Engineer: The target is the addiction module toxin RelE: MQVIFDDRGCKSFFKKYNRQKKIIKDLIEKAIVKEVTTGMTKIKLASRKRIKGQKIYEFRLNLGTIGSARIAFSVFKDQATIYFISKDIEKASFSKAFEKILR

The starting nanobody, numbered sequentially, is: EVQLVESGGGLVQPGGSLRLSCAASGRTSDVYLMGWFRQAPGKGRELVASIFLGSGTKYYPDSVEGRFTISRDNAKRMVYLQMNSLRAEDTAVYYCAAASGDPRSPGYAYWGQGTQVTVSS

This is the structural model for those sequences.
């Protein structure tokens, strides 16, 4: 499965955690592959809006030493796109921040 | 639209092996992921193996890692589950499942009727 990080919503996060960027990307890629292969049972909608016709999902995950975070993503066939990453694990605050990026 | 038919289940002794087959038919061109799930009596359905049909990338949970192998034959529209070193706790109905690229149905939208695997001495 190919995992792509969209710069608009991910660049500032990886700038802040640049020393851990490789490890964080690996953890996110593994978590997405696991969620997709197990049937996407732990996800919720990140927004009512769609990107390129695709529903946008979010879930909370453990990023090792930097703790928990939430991501917003879509899946189309064998490709996942990560649109937003935030340490804001409160769903309402996360959704507001994500929808501000979508504008 | 996609029909899945499992075969190869049966009764086997602990330590034994079985090979399950899943035949896919219908509108299979958009199917990108296939998996095997199992459900023991009184338990939820759980993934035991999956394979991305394009890349051939495979996924296994820890409970079956090293014992089960998923494989595919795209030309025959077949997916297989080789189960080795079987244990009593592997007793379950095994289901084949498929995910398509349909944005209306995330995850596994198509399921077979299941095949029983019983591991008993």
């Amino acid at each position: 499965m190919q995992v792509i990080f969209d710069d608009r919503g991910c660049k500032s996060f990886f700038k802040k955690y640049n020393r851990q960027k490789k490890i964080i990307k690996d953890l996110i890629e593994k978590a997405i592959v696991k969620e997709v292969t197990t049937g996407m049972t732990k996800i919720k909608l990140a927004s009512r809006k769609r990107i390129k016709g695709q529903k946008i999902y979010e879930f909370r995950l453990n990023l090792g030493t930097i703790g928990s975070a939430r991501i917003a993503f879509s899946v189309f066939k064998d490709q996942a796109t990560i649109y937003f990453i935030s340490k804001d694990i409160e769903k309402a605050s996360f959704s507001k921040a994500f929808e501000k990026i979508l504008r | 639209e996609v029909q899945l038919v499992e075969s190869g289940g049966g009764l086997v002794q602990p330590g034994g092996s079985l090979r399950l087959s899943c035949a896919a038919s219908g509108r299979t061109s958009d199917v990108y992921l296939m998996g095997w799930f199992r459900q023991a009596p009184g338990k939820g359905r759980e993934l035991v193996a999956s394979i991305f049909l394009g890349s051939g990338t495979k996924y296994y949970p820890d409970s079956v890692e090293g014992r089960f192998t998923i494989s595919r034959d795209n030309a025959k529209r077949m997916v297989y589950l080789q189960m080795n070193s079987l244990r009593a706790e592997d007793t379950a109905v095994y289901y084949c499942a498929a995910a398509s690229g349909d944005p209306r149905s995330p995850g596994y939208a198509y399921w077979g009727q299941g095949t029983q695997v019983t591991v008993s001495s």

Analyst: All structures and binding outcomes here are predicted from modeled complexes, not measured.

Engineer: Binder Y32 in CDR1 rests against target K77, and P103 in CDR3 grazes target R50 and G53 through K55. Is Y32M/P103A likely to make the binder stickier?

Analyst: No, likely unchanged. M32 keeps target K77 and adds V75, while A103 makes only glancing contact. Methionine may substitute adequately for the ring.

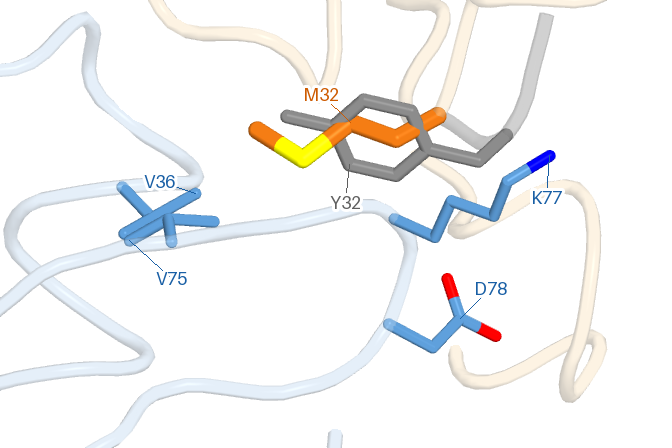
Y32M near target V36, V75, K77 and D78, with the old side chain gray, the new orange and target residues blue. Throughout, dashed lines are the polar contacts of just the one model drawn; the text goes by what most predictions agree on, which may be fewer bonds.

Engineer: Binder S105 in CDR3 has no stable contact. Would you keep S105L or drop it?

Analyst: Either way; predicted binding doesn't shift, so the starting design stays. Leucine finds no lasting partner either, probably leaving its hydrophobic surface unused.

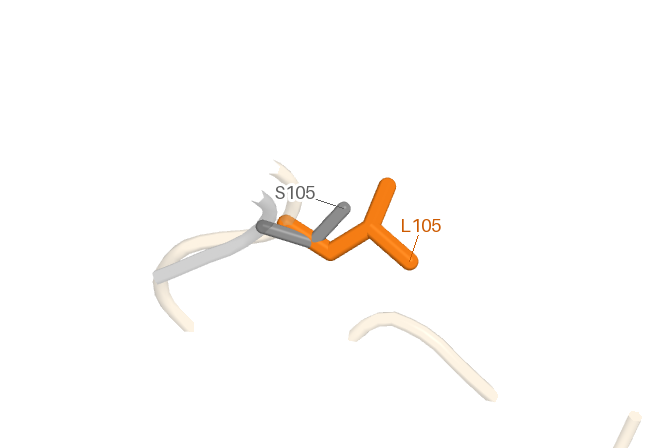
S105L, with no target residue close enough to draw.

Engineer: In CDR3, P106 lies against target M40 and Y57. Y108 touches target T37 and G39, hydrogen-bonding to T37's backbone. How does P106W/Y108S change predicted affinity?

Analyst: It holds steady. The binder shifts and S108 loses contact, but W106 takes over the packing and hydrogen bond at target T37, which may compensate.

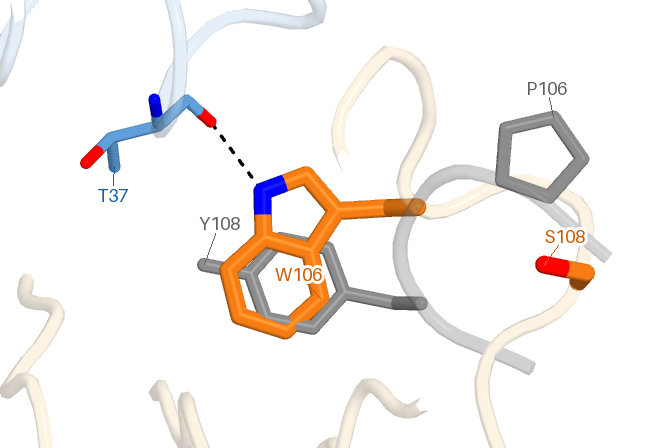
P106W/Y108S near target T37, with the old binder laid onto the new pose.

Engineer: In CDR2, F52 contacts target M1, V36, T37 and D78, and Y59 contacts target K34 and T37. Would F52Y/Y59T outcompete the running best?

Analyst: No, it is predicted to lose badly, with no reliable pose. The added hydroxyl at 52 may crowd a snug site, or threonine may cover too little of the target's helix.

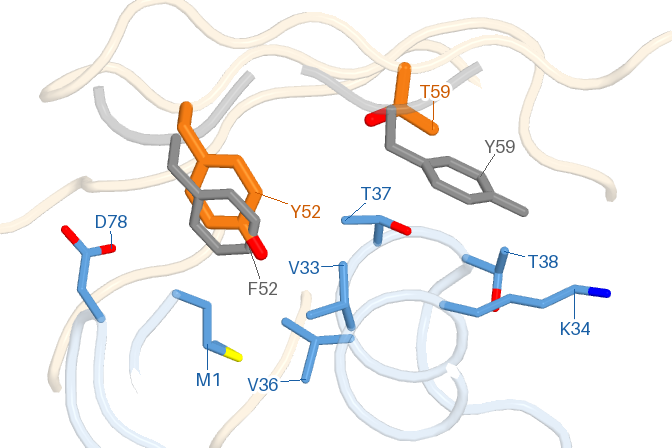
F52Y/Y59T near target M1, V33, K34, V36, T37, T38 and D78.

Engineer: Would F52P/P106Y hurt the grip, given F52's place by target M1 and T37, and P106's by target M40 and Y57?

Analyst: Yes, predicted binding weakens sharply, and no convincing complex emerges. Proline removes an aromatic ring and a backbone hydrogen-bond donor, a plausible cost, though Y106 could share the blame.

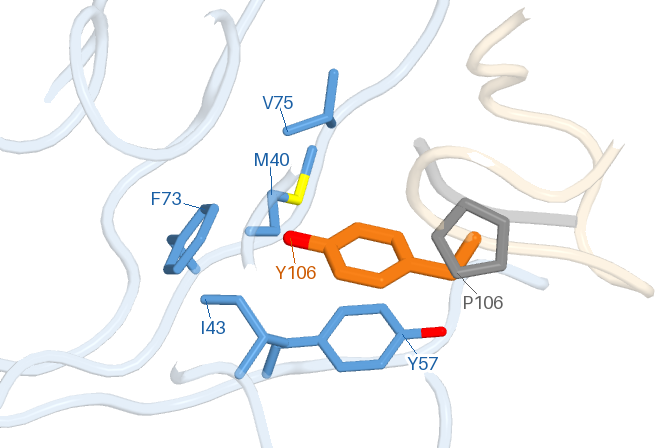
P106Y near target M40, I43, Y57, F73 and V75.

Engineer: Binder Y59 leans on target K34 and T37. Is Y59F predicted to strengthen or weaken binding?

Analyst: Neither; it stays about the same. F59 keeps target T37 but loses K34, suggesting the hydroxyl is dispensable.

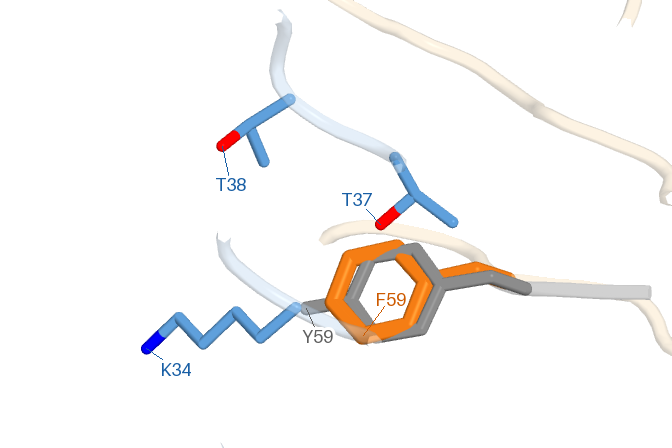
Y59F near target K34, T37 and T38.

Engineer: Is Y108V likely to be stickier? The tyrosine touches target T37 and G39 and bonds to T37's backbone.

Analyst: No, likely less sticky, and its placement is uncertain. Valine's side chain cannot hydrogen-bond, and this time there is no W106 to step in, which may explain the loss.

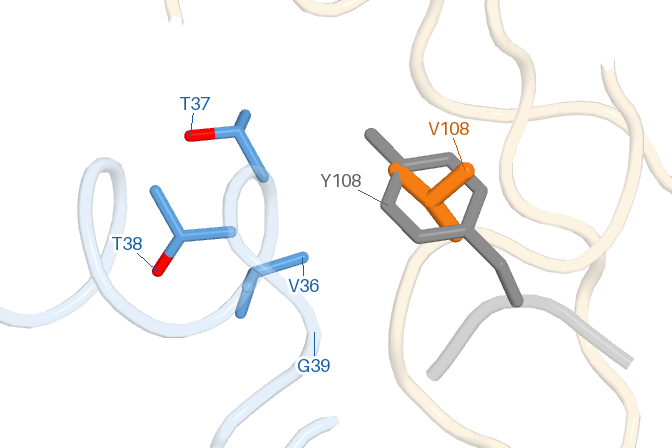
Y108V near target V36, T37, T38 and G39.

Engineer: Binder Y59 covers target K34 and T37, while G107 in CDR3 brushes target G39 and M40. Keep or drop Y59S/G107D?

Analyst: Drop it; predicted binding suffers, without a trustworthy pose. Losing the ring could be responsible, as could putting a charge beside uncharged target residues.

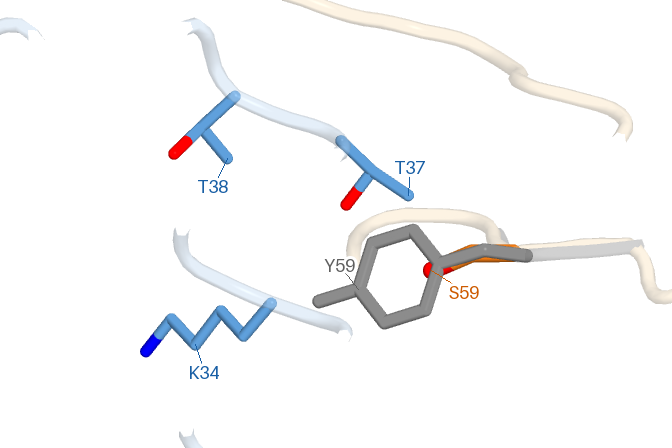
Y59S near target K34, T37 and T38.

Engineer: Binder G101 in CDR3 skims target F76 and K77. What does G101R do to predicted affinity?

Analyst: It stays level. Arginine packs against both but brings its positive charge near target K77, so repulsion may cancel the added contact.

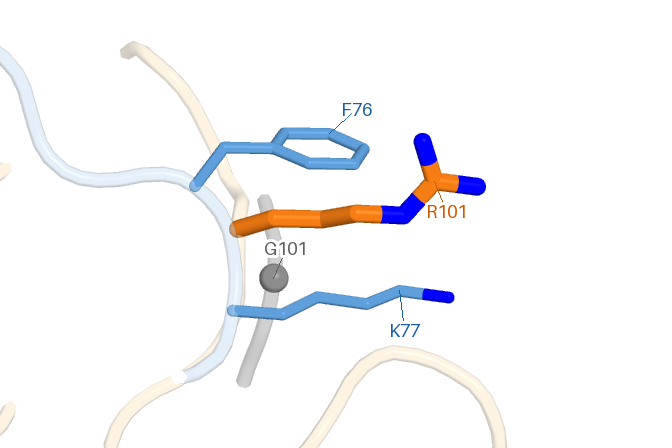
G101R near target F76 and K77.

Engineer: P103 only grazes target R50 and G53 through K55, and G107 only grazes target G39 and M40. Would P103V/G107T outcompete the running best?

Analyst: Yes, it is predicted to, and it becomes the running best. Neither new residue holds a stable contact, but binder S55 and T57 gain hydrogen bonds to target M1's backbone, and T57 meets target V33. Those bonds also appeared with P106W/Y108S without benefit, so the contacts don't fully explain the gain.

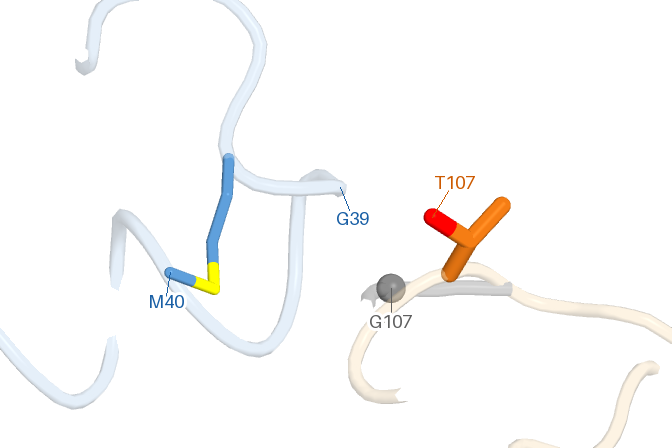
G107T near target G39 and M40.

Engineer: With that pair carried forward, Y59 still touches target K34 and T37, and Y108 bonds to target T37's backbone and side chain. Would Y59W/Y108V hurt the grip?

Analyst: Yes, predicted binding drops steeply, with no dependable pose. Y108V was already unfavorable alone, and tryptophan may be too bulky against the target's helix.

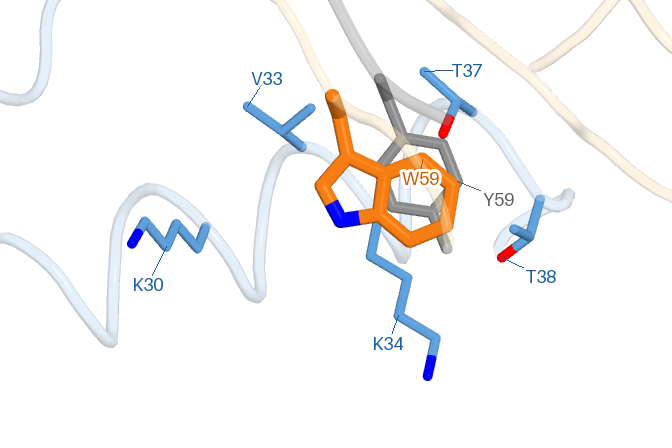
Y59W near target K30, V33, K34, T37 and T38.

Engineer: Binder Y32 sits against target K77. Is Y32K predicted to strengthen or weaken binding?

Analyst: To weaken it greatly. K32 has no lasting contact, and binder D30 loses its salt bridge to target K77. Repulsion between the lysines is a plausible cause.

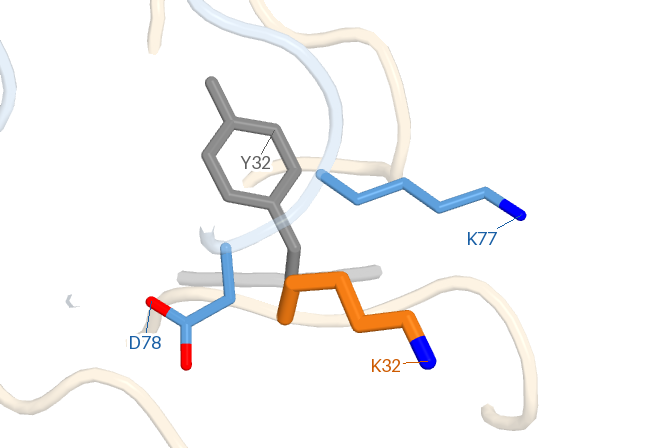
Y32K near target K77 and D78.

Engineer: In CDR3, R104 has no stable partner and S105 brushes target Y57. Is R104G/S105L likely to be stickier?

Analyst: No, likely no different. G104 stays unengaged, while L105 now nestles against target M40 and Y57. That hydrophobic contact may add little, or glycine's flexibility may offset it.

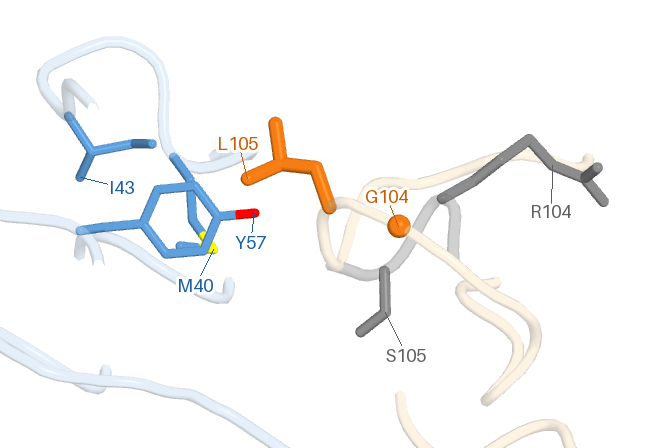
R104G/S105L near target M40, I43 and Y57.

Engineer: Y32H puts a different ring where tyrosine meets target K77. Keep it or drop it?

Analyst: Drop it; predicted binding declines. Histidine still touches target K77, but binder D30's salt bridge goes. A polar ring that can turn positive may suit that lysine poorly.

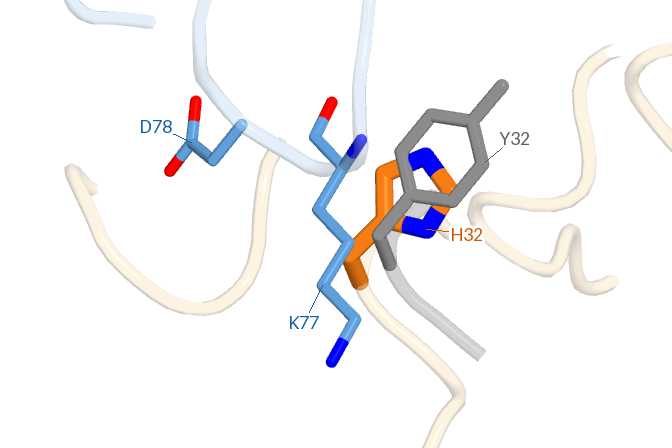
Y32H near target K77 and D78.

Engineer: V31 in CDR1 has no stable contact, and S105 skims target Y57. Describe the change in predicted affinity from V31T/S105L.

Analyst: There is essentially none. T31 remains unengaged and L105 reaches target M40. Leucine at 105 again seems merely tolerated.

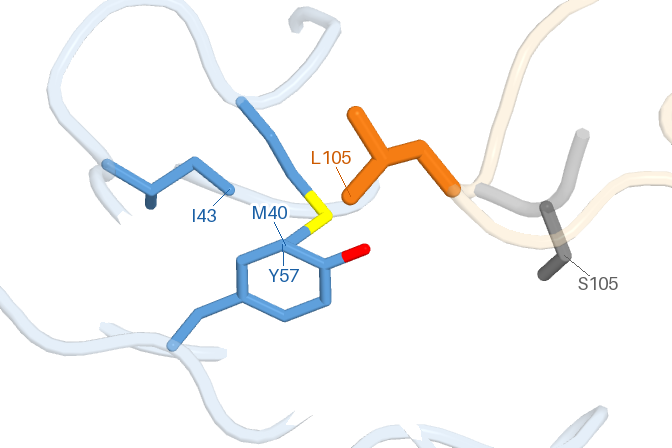
S105L near target M40, I43 and Y57.

Engineer: Y32G removes the side chain lying against target K77. Would it outcompete the running best?

Analyst: Yes, by a wide predicted margin, making it the new running best. G32 only brushes target K77 and D78, but binder S29's backbone now bonds to K77, and binder F52 and Y59 gain target V33. Glycine may give room or flexibility that the longer side chains deny. D30's salt bridge disappears here too, so its loss alone cannot explain the lysine and histidine results.

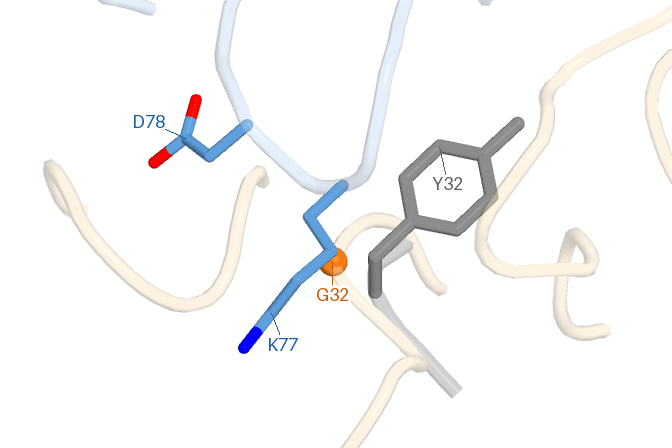
Y32G near target K77 and D78.

Engineer: In CDR2, F52 now contacts target M1, V33, T37 and D78, and G54's backbone bonds to D78. Would F52Y/G54Y hurt the grip?

Analyst: Yes, severely in the prediction, which gives no credible pose. Both swaps add bulk where the fit appears close, so either might obstruct it.

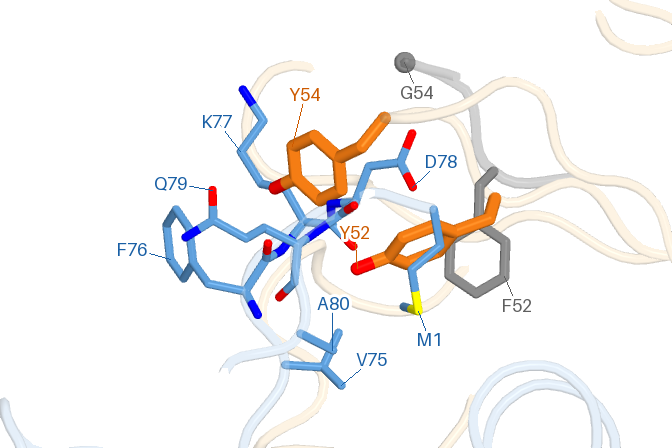
F52Y/G54Y near target M1 and V75 through A80, with the variant laid onto the earlier design's pose.

Engineer: L33 in CDR1 presses on target T37, and L53 in CDR2 grazes target D78. Is L33I/L53F predicted to strengthen or weaken binding?

Analyst: To weaken it markedly, leaving the pose unresolved. Isoleucine's branching near the backbone or phenylalanine's size could disturb these loops, but the effects can't be separated.

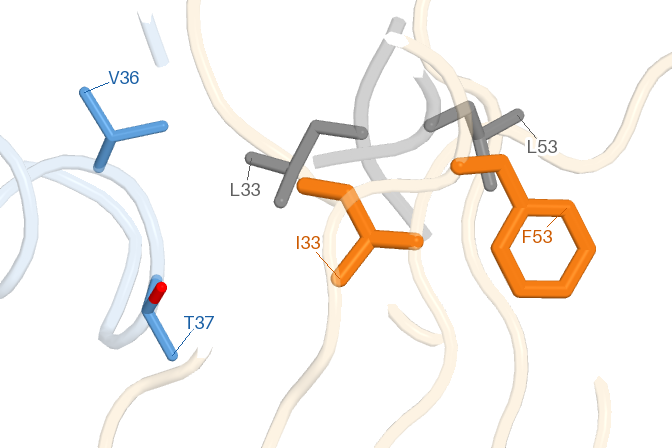
L33I/L53F near target V36 and T37.

Engineer: V103 now packs against target V75, with a backbone-to-backbone bond. T107 touches target V36 and G39 and bonds to both backbones. Is V103L/T107G likely to be stickier?

Analyst: No, likely far less sticky. L103 touches target V36, M40 and V75 and bonds to Y57, but the V75 backbone pairing goes. G107 loses threonine's hydrogen bonds, and binder S29 releases target K77. The extra packing apparently cannot replace those bonds.

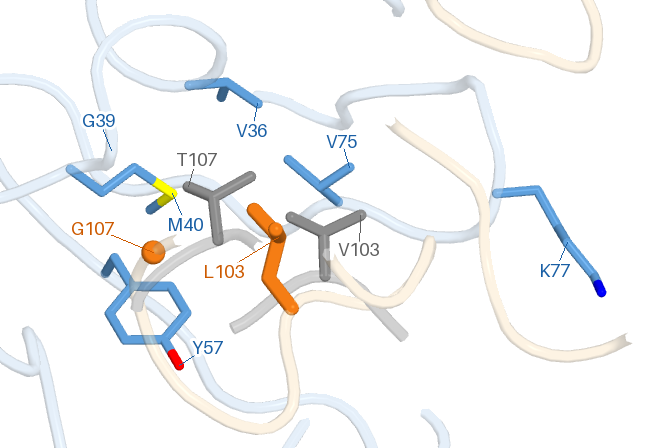
V103L/T107G near target V36, G39, M40, Y57, V75 and K77.

Engineer: Which design is best overall, and what does this target want?

Analyst: Y32G/P103V/G107T, predicted to bind far better than the start, with a confidently modeled interface: EVQLVESGGGLVQPGGSLRLSCAASGRTSDVGLMGWFRQAPGKGRELVASIFLGSGTKYYPDSVEGRFTISRDNAKRMVYLQMNSLRAEDTAVYYCAAASGDVRSPTYAYWGQGTQVTVSS

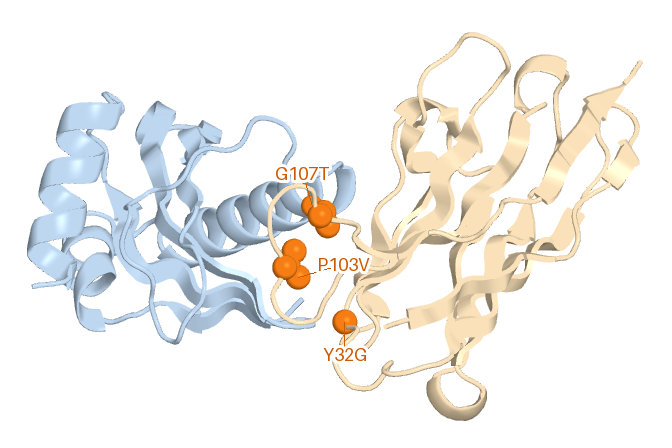
The final complex, with the target pale blue, the binder pale orange and changed side chains as orange spheres.

Analyst: The predictions favor surrounding target T37 with binder L33, framework L47 and S50, F52 and Y108, which also bonds to its backbone. They favor phenylalanine at binder 52 and tyrosine at 59 against the target's helix, with phenylalanine tolerated at 59 in the starting design.

Small residues and backbone hydrogen bonds appear to secure the rest. Binder S29 and G101 bond to target K77, G54 and S55 to target D78, and S55 and T57 to target M1. Glycine is favored at binder 32, along with the branched pair V103 and T107, which bond to target V75 and to target V36 and G39 respectively.

The predictions argue against lysine or histidine at binder 32 and against giving up Y108's hydrogen bond without a replacement. Every variant changing F52 also fares badly, though always alongside another swap. Added packing from binder R101 or L105 brings no predicted gain.